The target is an Mrr-type (type IV) restriction endonuclease domain protein from Richelia, possibly a single domain of it: MLEVKNNYYLIADEYGTPELKISNLLRAFSSCPQKLGEGYKEVGLGLFTDEPQLSFLDFYLKQGEKLIIGEIRNYPVLNLDVATSIQEELKVSMQEANAQEAILIVPSIVSTEIQDYLKQHNIIVWDIEDIQVIEEIRNNLIKETVPIQQLAHA

The starting binder is an 83-residue minibinder: SERKKEKKERKIMFLIVFILIYLMEKVAEKLEEEGEENEELEEILEDLEDLFFEVLDIVRAEDYDKDKAIEILEEIKKLAEKL

Predicted complex (target, then binder):
Amino acid sequence: MLEVKNNYYLIADEYGTPELKISNLLRAFSSCPQKLGEGYKEVGLGLFTDEPQLSFLDFYLKQGEKLIIGEIRNYPVLNLDVATSIQEELKVSMQEANAQEAILIVPSIVSTEIQDYLKQHNIIVWDIEDIQVIEEIRNNLIKETVPIQQLAHA
Amino acid sequence: SERKKEKKERKIMFLIVFILIYLMEKVAEKLEEEGEENEELEEILEDLEDLFFEVLDIVRAEDYDKDKAIEILEEIKKLAEKL
Repeated sequence: MLEVKNNYYLIADEYGTPELKISNLLRAFSSCPQKLGEGYKEVGLGLFTDEPQLSFLDFYLKQGEKLIIGEIRNYPVLNLDVATSIQEELKVSMQEANAQEAILIVPSIVSTEIQDYLKQHNIIVWDIEDIQVIEEIRNNLIKETVPIQQLAHA
Repeated sequence: SERKKEKKERKIMFLIVFILIYLMEKVAEKLEEEGEENEELEEILEDLEDLFFEVLDIVRAEDYDKDKAIEILEEIKKLAEKL
């Protein structure tokens, strides 16, 4: 659990990149992966794994016996051209990891048409609205342990 | 490939951010327990915070460099040995 009084995680989220912020968000669920979804047994960042075939990934999830690979892309717009390009890249990544499903996190709004296109290729999109829900879940875990105090300086 | 090298360097910088946060929280907890009367711990915390903002500047600029990461890790090691 984060201790709010030092604010270091909040500083990193504010001054870093969306990729760092999302990585930090996912790291918070490593001890409670089931909070991200039913059946999730593990959430991990590629930077922490000892398995070489997973180390290129931004993150991964294990659901039952199924490995789901994860990629974080800061696309301002995810149109069909970009979606086709990332679909081809993730197909290779899934083959390299021996996975049949991927999650693509994009911190912007992604149209239903593009999400449906990617889903046909076994790629599930978590867009900015999904990220906001996940952030709310993480924030509720923090509220249970530390009362929210004034974080702004006087 | 160049893409894989860039992702690896990004991941190393993210790891450094997380290591620095862990150390800063640990030192801050010790200072709180001692009533903030330990000048050596205060200096260590200030040095860790300086590195933290330096790393965040690198992350924000996306100017990843293996040699810089090694240099920062060496400074972190020196500070951790004082704990």

The site combines a largely helical surface, including target Tyr8, Ala12, Leu20, Leu47 and Phe48, with an acidic flank formed by Glu19, Asp58 and Glu71. The binder's first helix spans both regions, while its second lies against target Tyr8 to Thr17. All structures and binding effects here come from computation rather than experiment. Mutations are always in the binder, and each design is compared with the reference, the best design so far, initially the starting sequence.

Design 1 combines Lys11→Tyr, Phe14→Val and Glu49→Lys. In the first helix, Lys11 lies against target Leu47 and hydrogen-bonds to the Phe56 and Leu57 backbone, while Phe14 covers target Glu19 and Leu20. Glu49, in the second, hydrogen-bonds to target Tyr8. Predicted affinity falls sharply. No reliable binding mode emerges, so the loss cannot be traced to one mutation.

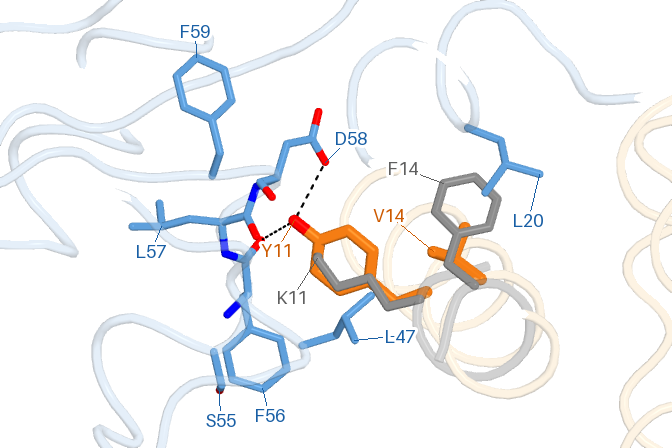
Lys11→Tyr and Phe14→Val near target Leu20, Leu47 and Phe56, with old side chains gray, new ones orange and target residues blue. The close-ups each come from a single predicted structure, whose polar contacts are dashed; the discussion ignores those that don't recur across predictions.

Design 2 carries Phe14→Ile and Phe18→Glu, replacing the rings that meet target Glu19 and Leu20, and target Asn24, Arg27 and Phe48, respectively. Grafting these onto the reference greatly loosens its predicted grip. The binder's placement becomes uncertain. A carboxylate may be a poor substitute for a ring beside target Phe48, although neither mutation is isolated.

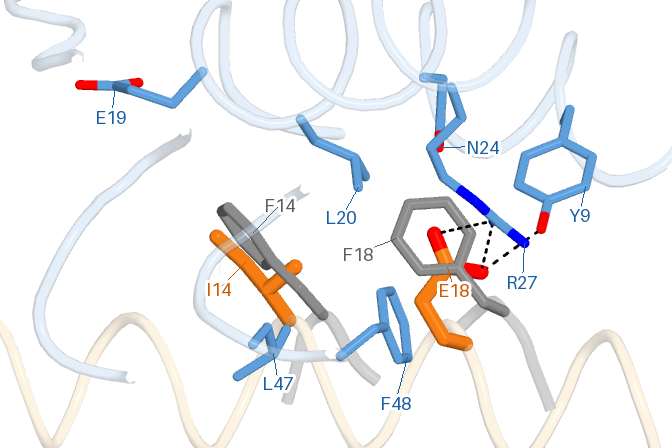
Phe18→Glu and Phe14→Ile near target Leu20, Arg27 and Phe48.

Design 3 pairs Phe14→Val, over target Leu20, with Leu45→Tyr, at a second-helix residue that only grazes target Tyr8. Carrying both, the binder is severely impaired in predicted binding. No dependable complex is available to explain why.

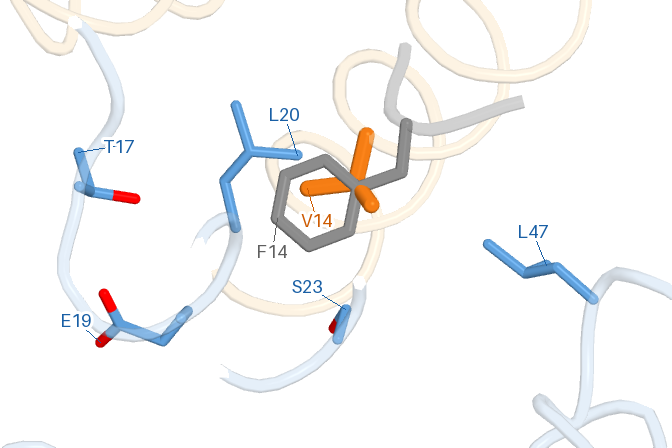
Phe14→Val near target Glu19 and Leu20.

Design 4 introduces Leu56→Lys and Val59→Leu in the second helix, where Leu56 rests on target Ala12 and Val59 on target Thr17. Modelled affinity drops steeply. The binding mode is unresolved, but a charge against alanine's methyl group is plausibly costly, and the larger leucine may also fit poorly.

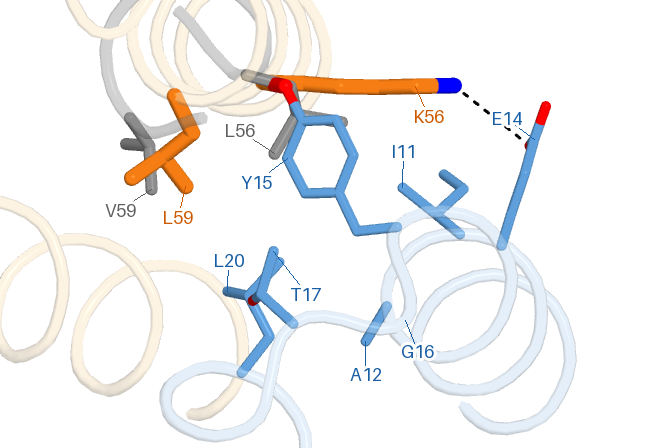
Leu56→Lys and Val59→Leu near target Ala12 and Thr17.

Design 5 combines Lys7→Ile, Phe14→Asn and Glu32→Tyr. Lys7 forms salt bridges with target Asp58 and Glu71 and a hydrogen bond to the Phe56 backbone. Phe14 covers target Glu19 and Leu20, and Glu32 brushes target Lys5. The predicted grip becomes much looser. Asn14 retains target Leu20 and Tyr32 reaches target Leu2, but Ile7 makes no lasting contact and binder Phe52 leaves target Ala12. Losing the Lys7 network is a likely cost, even though binder Lys11 now pairs with target Glu71.

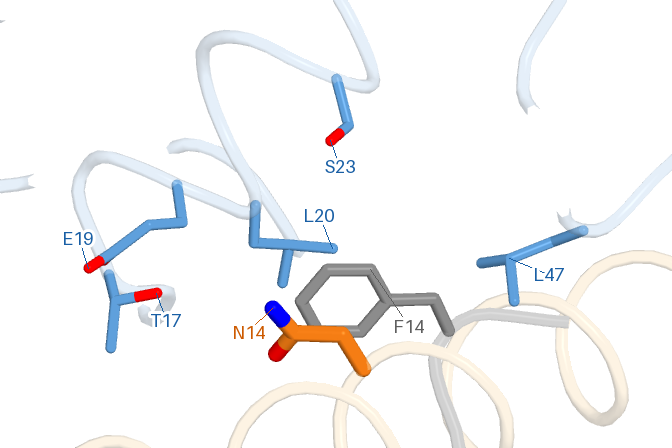
Phe14→Asn near target Glu19 and Leu20.

Design 6 carries Phe14→Trp, Arg60→Gln and Glu62→Asn. Phe14 sits on target Glu19 and Leu20, Arg60 hydrogen-bonds to the target Tyr15 backbone, and the loop residue Glu62 lies near the like-charged target Glu19. The binder is heavily impaired in computed binding. With no trustworthy placement, the cause remains open.

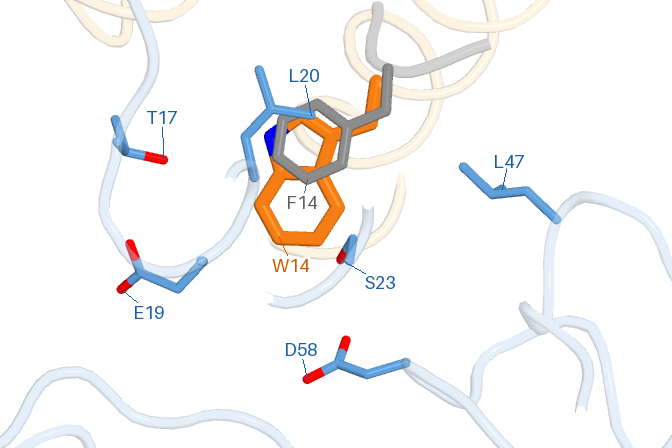
Phe14→Trp near target Glu19, Leu20 and Leu47.

Design 7 introduces Phe14→Pro, Glu49→Leu and Leu56→Asn, at residues contacting target Leu20, Tyr8 and Ala12, respectively. Predicted affinity falls far below the reference. No settled complex results. Proline may disrupt the first helix, leucine cannot keep the hydrogen bond, and asparagine puts a polar group on a nonpolar patch, so any could contribute.

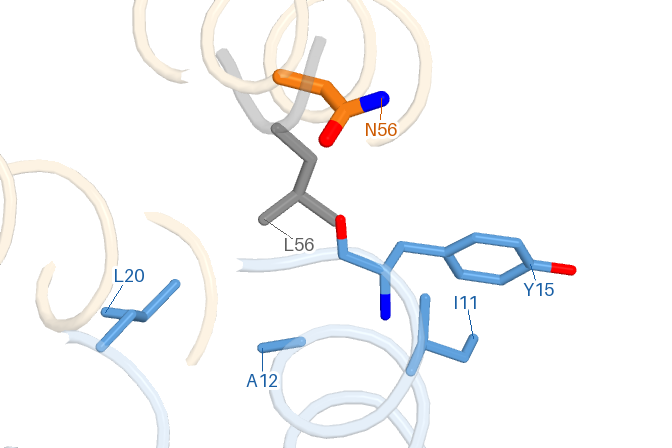
Leu56→Asn near target Ile11 and Ala12, with the variant laid onto the earlier design's pose.

Design 8 makes the single mutation Glu32→Gln, where the first helix skims target Lys5. This leaves the predicted grip essentially unchanged. Gln32 rests on target Val4, and the charge at this peripheral position appears to matter little. The mutation is not retained.

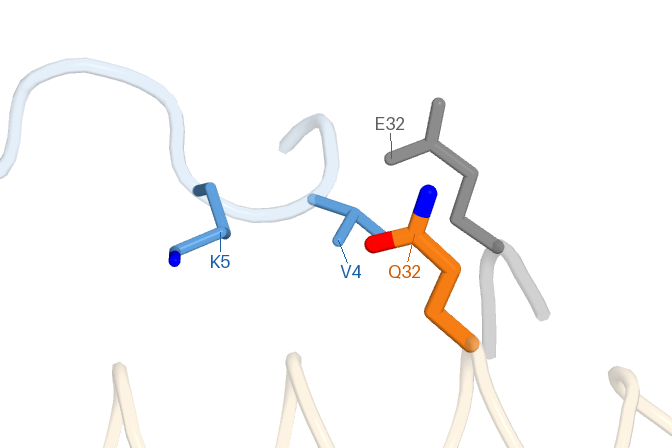
Glu32→Gln near target Val4 and Lys5.

Design 9 pairs Ile21→Phe with Glu62→Gln. Ile21 nestles against target Tyr8 and Tyr9, and Glu62 neighbors target Glu19. The binder is impaired in predicted binding. Phe21 keeps both tyrosines and also reaches target Ala12, Asn24 and Arg27, while Gln62 only brushes target Thr17. The added contacts do not explain the decline, though the ring may crowd a space suited to isoleucine.

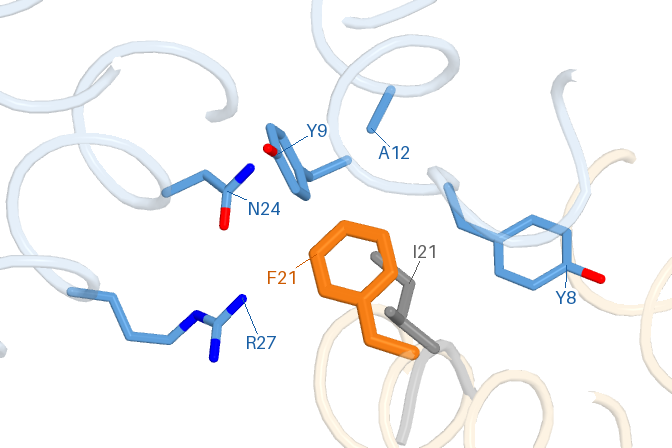
Ile21→Phe near target Tyr8, Tyr9, Asn24 and Arg27.

Design 10 tests Phe52→Tyr, at a second-helix ring lying on target Tyr8, Ile11 and Ala12. Computed affinity stays about level. Tyr52 hydrogen-bonds to the backbone of target Tyr8 and Ala12, while binder Arg60 loses its bond to target Tyr15. These changes may offset each other, and the starting sequence remains the reference.

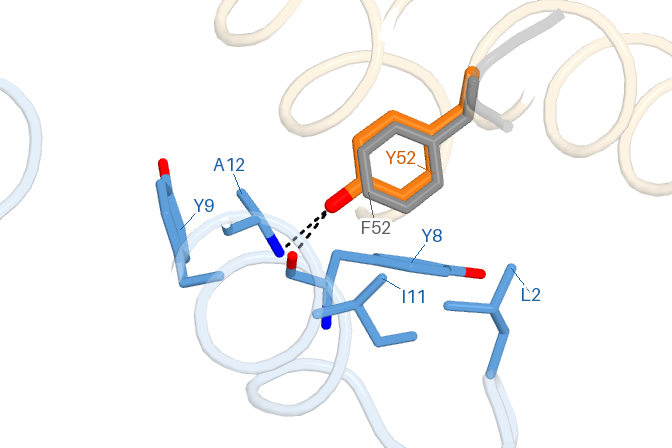
Phe52→Tyr near target Tyr8, Ile11 and Ala12.

Design 11 combines Ala28→Leu and Glu62→Arg. Ala28, in the first helix, scarcely reaches target Asn6, and Glu62 faces the negative charge of target Glu19. Grafting these onto the reference improves its predicted grip. Leu28 now meets target Tyr8, and Arg62 lies against target Thr17 and forms a salt bridge with Glu19. Added nonpolar contact and the exchange of repulsion for attraction could both help. This design becomes the reference.

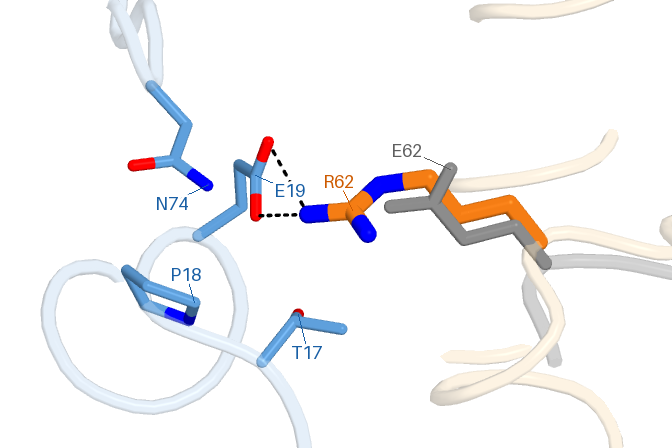
Glu62→Arg near target Thr17 and Glu19.

Design 12 makes Phe14→Glu alone, removing the ring from target Glu19 and Leu20. The binder is about unchanged in predicted binding. Glu14 still touches target Leu20, presumably through its methylene groups, while binder Arg60 loses contact with target Tyr15. The ring thus seems dispensable in this background, which cautions against blaming its loss alone for the earlier declines. The reference stands.

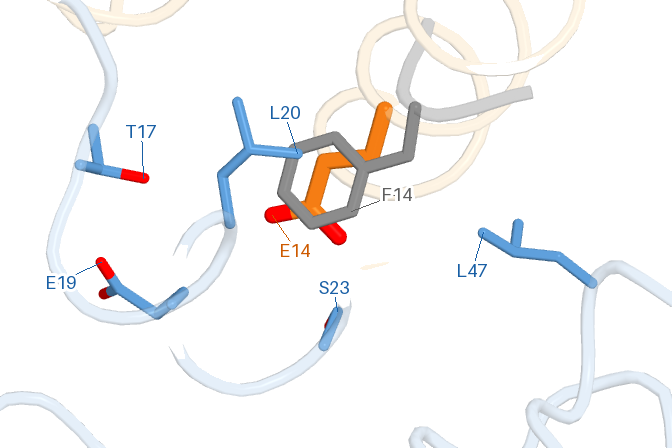
Phe14→Glu near target Glu19 and Leu20.

Design 13 tests Lys11→Leu. In the current reference, Lys11 contacts target Leu47, hydrogen-bonds to the Phe56 and Leu57 backbone and pairs with Asp58. Predicted affinity rises. Leu11 gives up the polar interactions and rests on target Leu47 and Phe56. A compact nonpolar side chain probably suits this patch better than a charge that must shed water to bind. The mutation is carried forward.

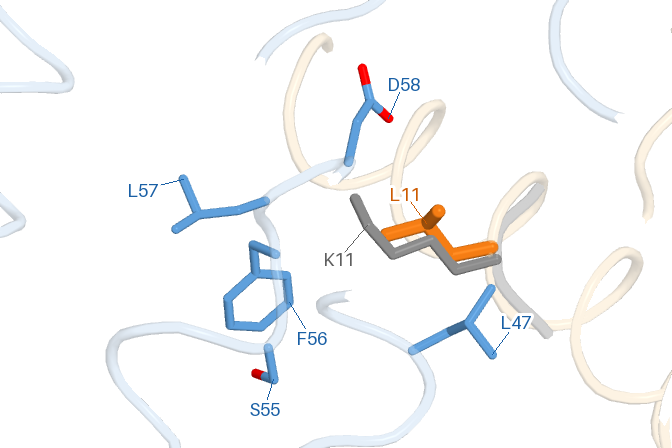
Lys11→Leu near target Leu47, Phe56 and Asp58.

Design 14 pairs Val17→Gln with Arg62→Asn. Val17, in the first helix, contacts target Leu20, and Arg62 engages target Thr17 and Glu19. The modelled grip loosens drastically. No credible binding mode is found. Both a polar amide against the leucine and the loss of the salt bridge are plausible causes.

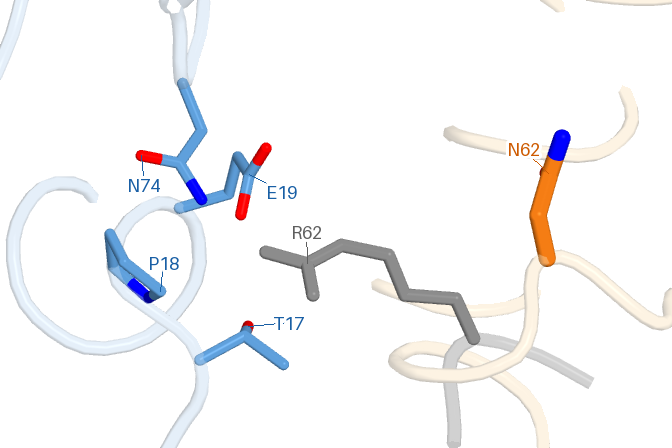
Arg62→Asn near target Thr17 and Glu19.

Design 15 makes only Arg10→Leu, at a first-helix residue that forms a salt bridge with target Asp58. The binder is severely impaired in predicted binding. It can no longer be placed reliably. Because the mutation stands alone, Arg10 appears to be an anchor, probably through its charge pairing with the acidic flank.

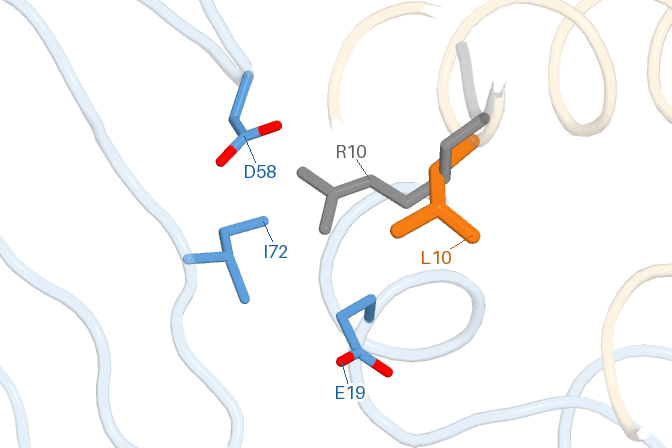
Arg10→Leu near target Glu19 and Asp58, with the variant laid onto the earlier design's pose.

Design 16 combines Lys8→Met, Phe14→Glu and Glu25→Asn in the first helix. Lys8 touches target Phe56, Phe14 covers target Glu19 and Leu20, and Glu25 grazes target Tyr8 and Tyr9. Computed affinity increases. Met8 spans target Leu47 and Phe56, Glu14 keeps Leu20, and Asn25 meets target Lys5. Binder Phe18 also reaches target Ser23 and Leu45. Since Phe14→Glu was neutral alone, the gain may come from methionine's nonpolar contact, from Asn25 or from the combination. All three enter the reference.

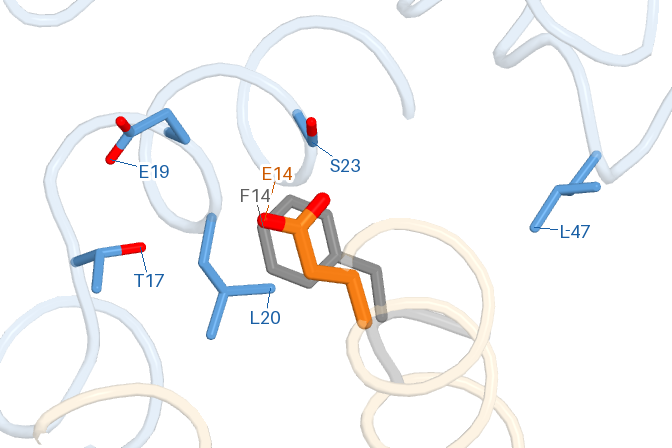
Phe14→Glu near target Glu19, Leu20 and Ser23.

Design 17 introduces Leu11→Trp and Glu32→Phe, where Leu11 contacts target Leu47 and Glu32 target Met1. The predicted grip weakens greatly. Trp11 spreads over target Leu47 and Ser55 to Asp58, hydrogen-bonding to Asp58, while Phe32 finds no stable partner. Binder Lys7 loses its backbone bond to target Phe56, Met8 leaves target Leu47, and Phe18 leaves target Leu45. The bulky indole may be displacing its neighbors.

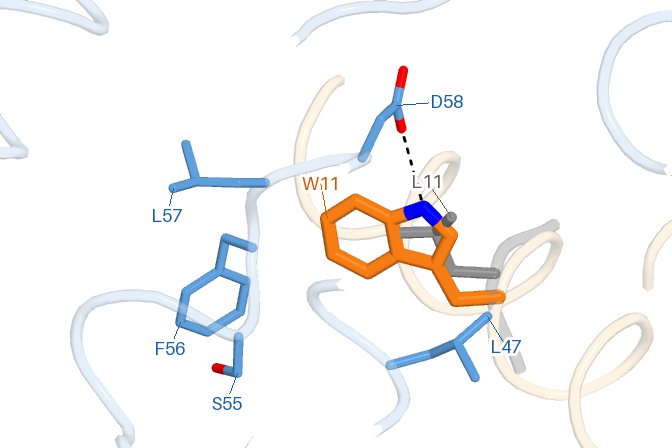
Leu11→Trp near target Leu47, Phe56 and Asp58.

Design 18 carries Glu29→Trp and Arg62→Gln. Glu29, in the first helix, forms a salt bridge with target Lys5, and Arg62 one with target Glu19. The binder is impaired in modelled binding. Trp29 has no persistent contact, and Gln62 keeps only target Thr17. The lost charge pairs probably account for this, in unknown proportions.

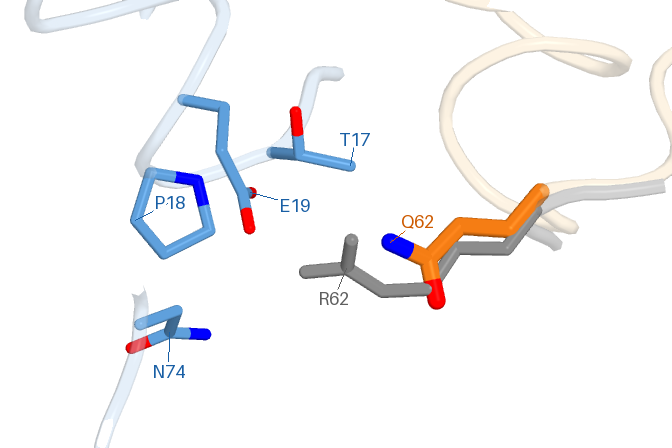
Arg62→Gln near target Thr17 and Glu19.

Design 19 combines Leu11→Arg, Glu49→Gln and Phe52→Trp. Leu11 contacts target Leu47, Glu49 hydrogen-bonds to target Tyr8, and Phe52 covers target Tyr8, Ile11 and Ala12. Predicted affinity falls sharply. Arg11 keeps target Leu47 and bonds to Ser23 and Asp58, and Trp52 retains the old ring's partners. However, Gln49 only skims target Tyr8, and binder Phe18 loses target Leu45. Returning a charge to position 11 and losing the Tyr8 hydrogen bond may both be costly.

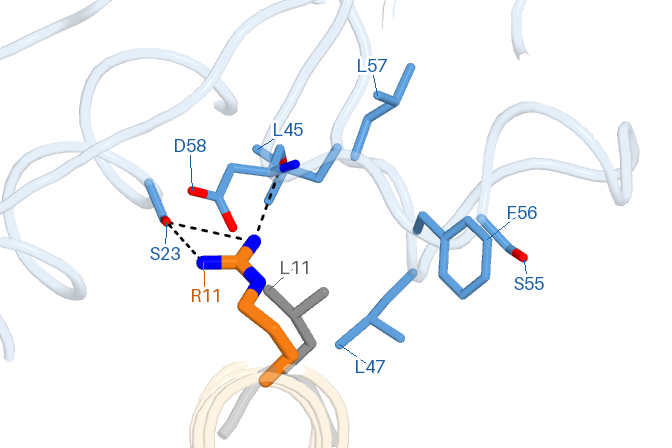
Leu11→Arg near target Ser23, Leu47 and Asp58.

The best design overall is design 16, which carries Lys8→Met, Lys11→Leu, Phe14→Glu, Glu25→Asn, Ala28→Leu and Glu62→Arg. It is predicted to bind far better than the start, with a confidently modelled interface. Its sequence is: SERKKEKMERLIMELIVFILIYLMNKVLEKLEEEGEENEELEEILEDLEDLFFEVLDIVRARDYDKDKAIEILEEIKKLAEKL

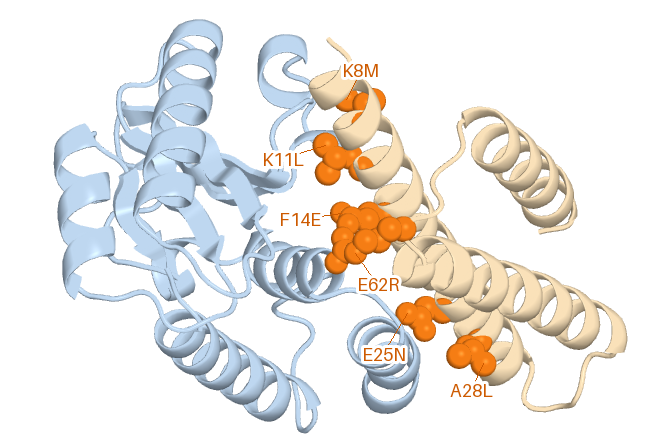
The final complex, with the target pale blue, the binder pale orange and side chains that differ from the start as orange spheres.

For this target, the predictions favor a nonpolar center bordered by complementary charges. Binder Met8, Leu11 and Leu15 cover target Leu47, Val17 meets target Leu20, and Phe18 reaches from target Tyr9 to Phe48. Binder Ile21, Leu28 and Phe52 surround target Tyr8, with Leu56 on target Ala12. At the border, the favored residues are Lys7 and Arg10 toward target Asp58, Arg62 toward target Glu19, Glu29 toward target Lys5, and Glu49 as a hydrogen-bond partner for target Tyr8. Evidence is most direct for arginine at position 10 and leucine at 11, since these positions were changed alone.

Glutamate at binder position 14, glutamine at 32 and tyrosine at 52 appear tolerated. The predictions argue against removing the border salt bridges and, less directly, against polar residues at 17, 18 or 56, a charge at 11, and bulky rings at 11 or 21. Additional contacts alone do not ensure stronger predicted binding.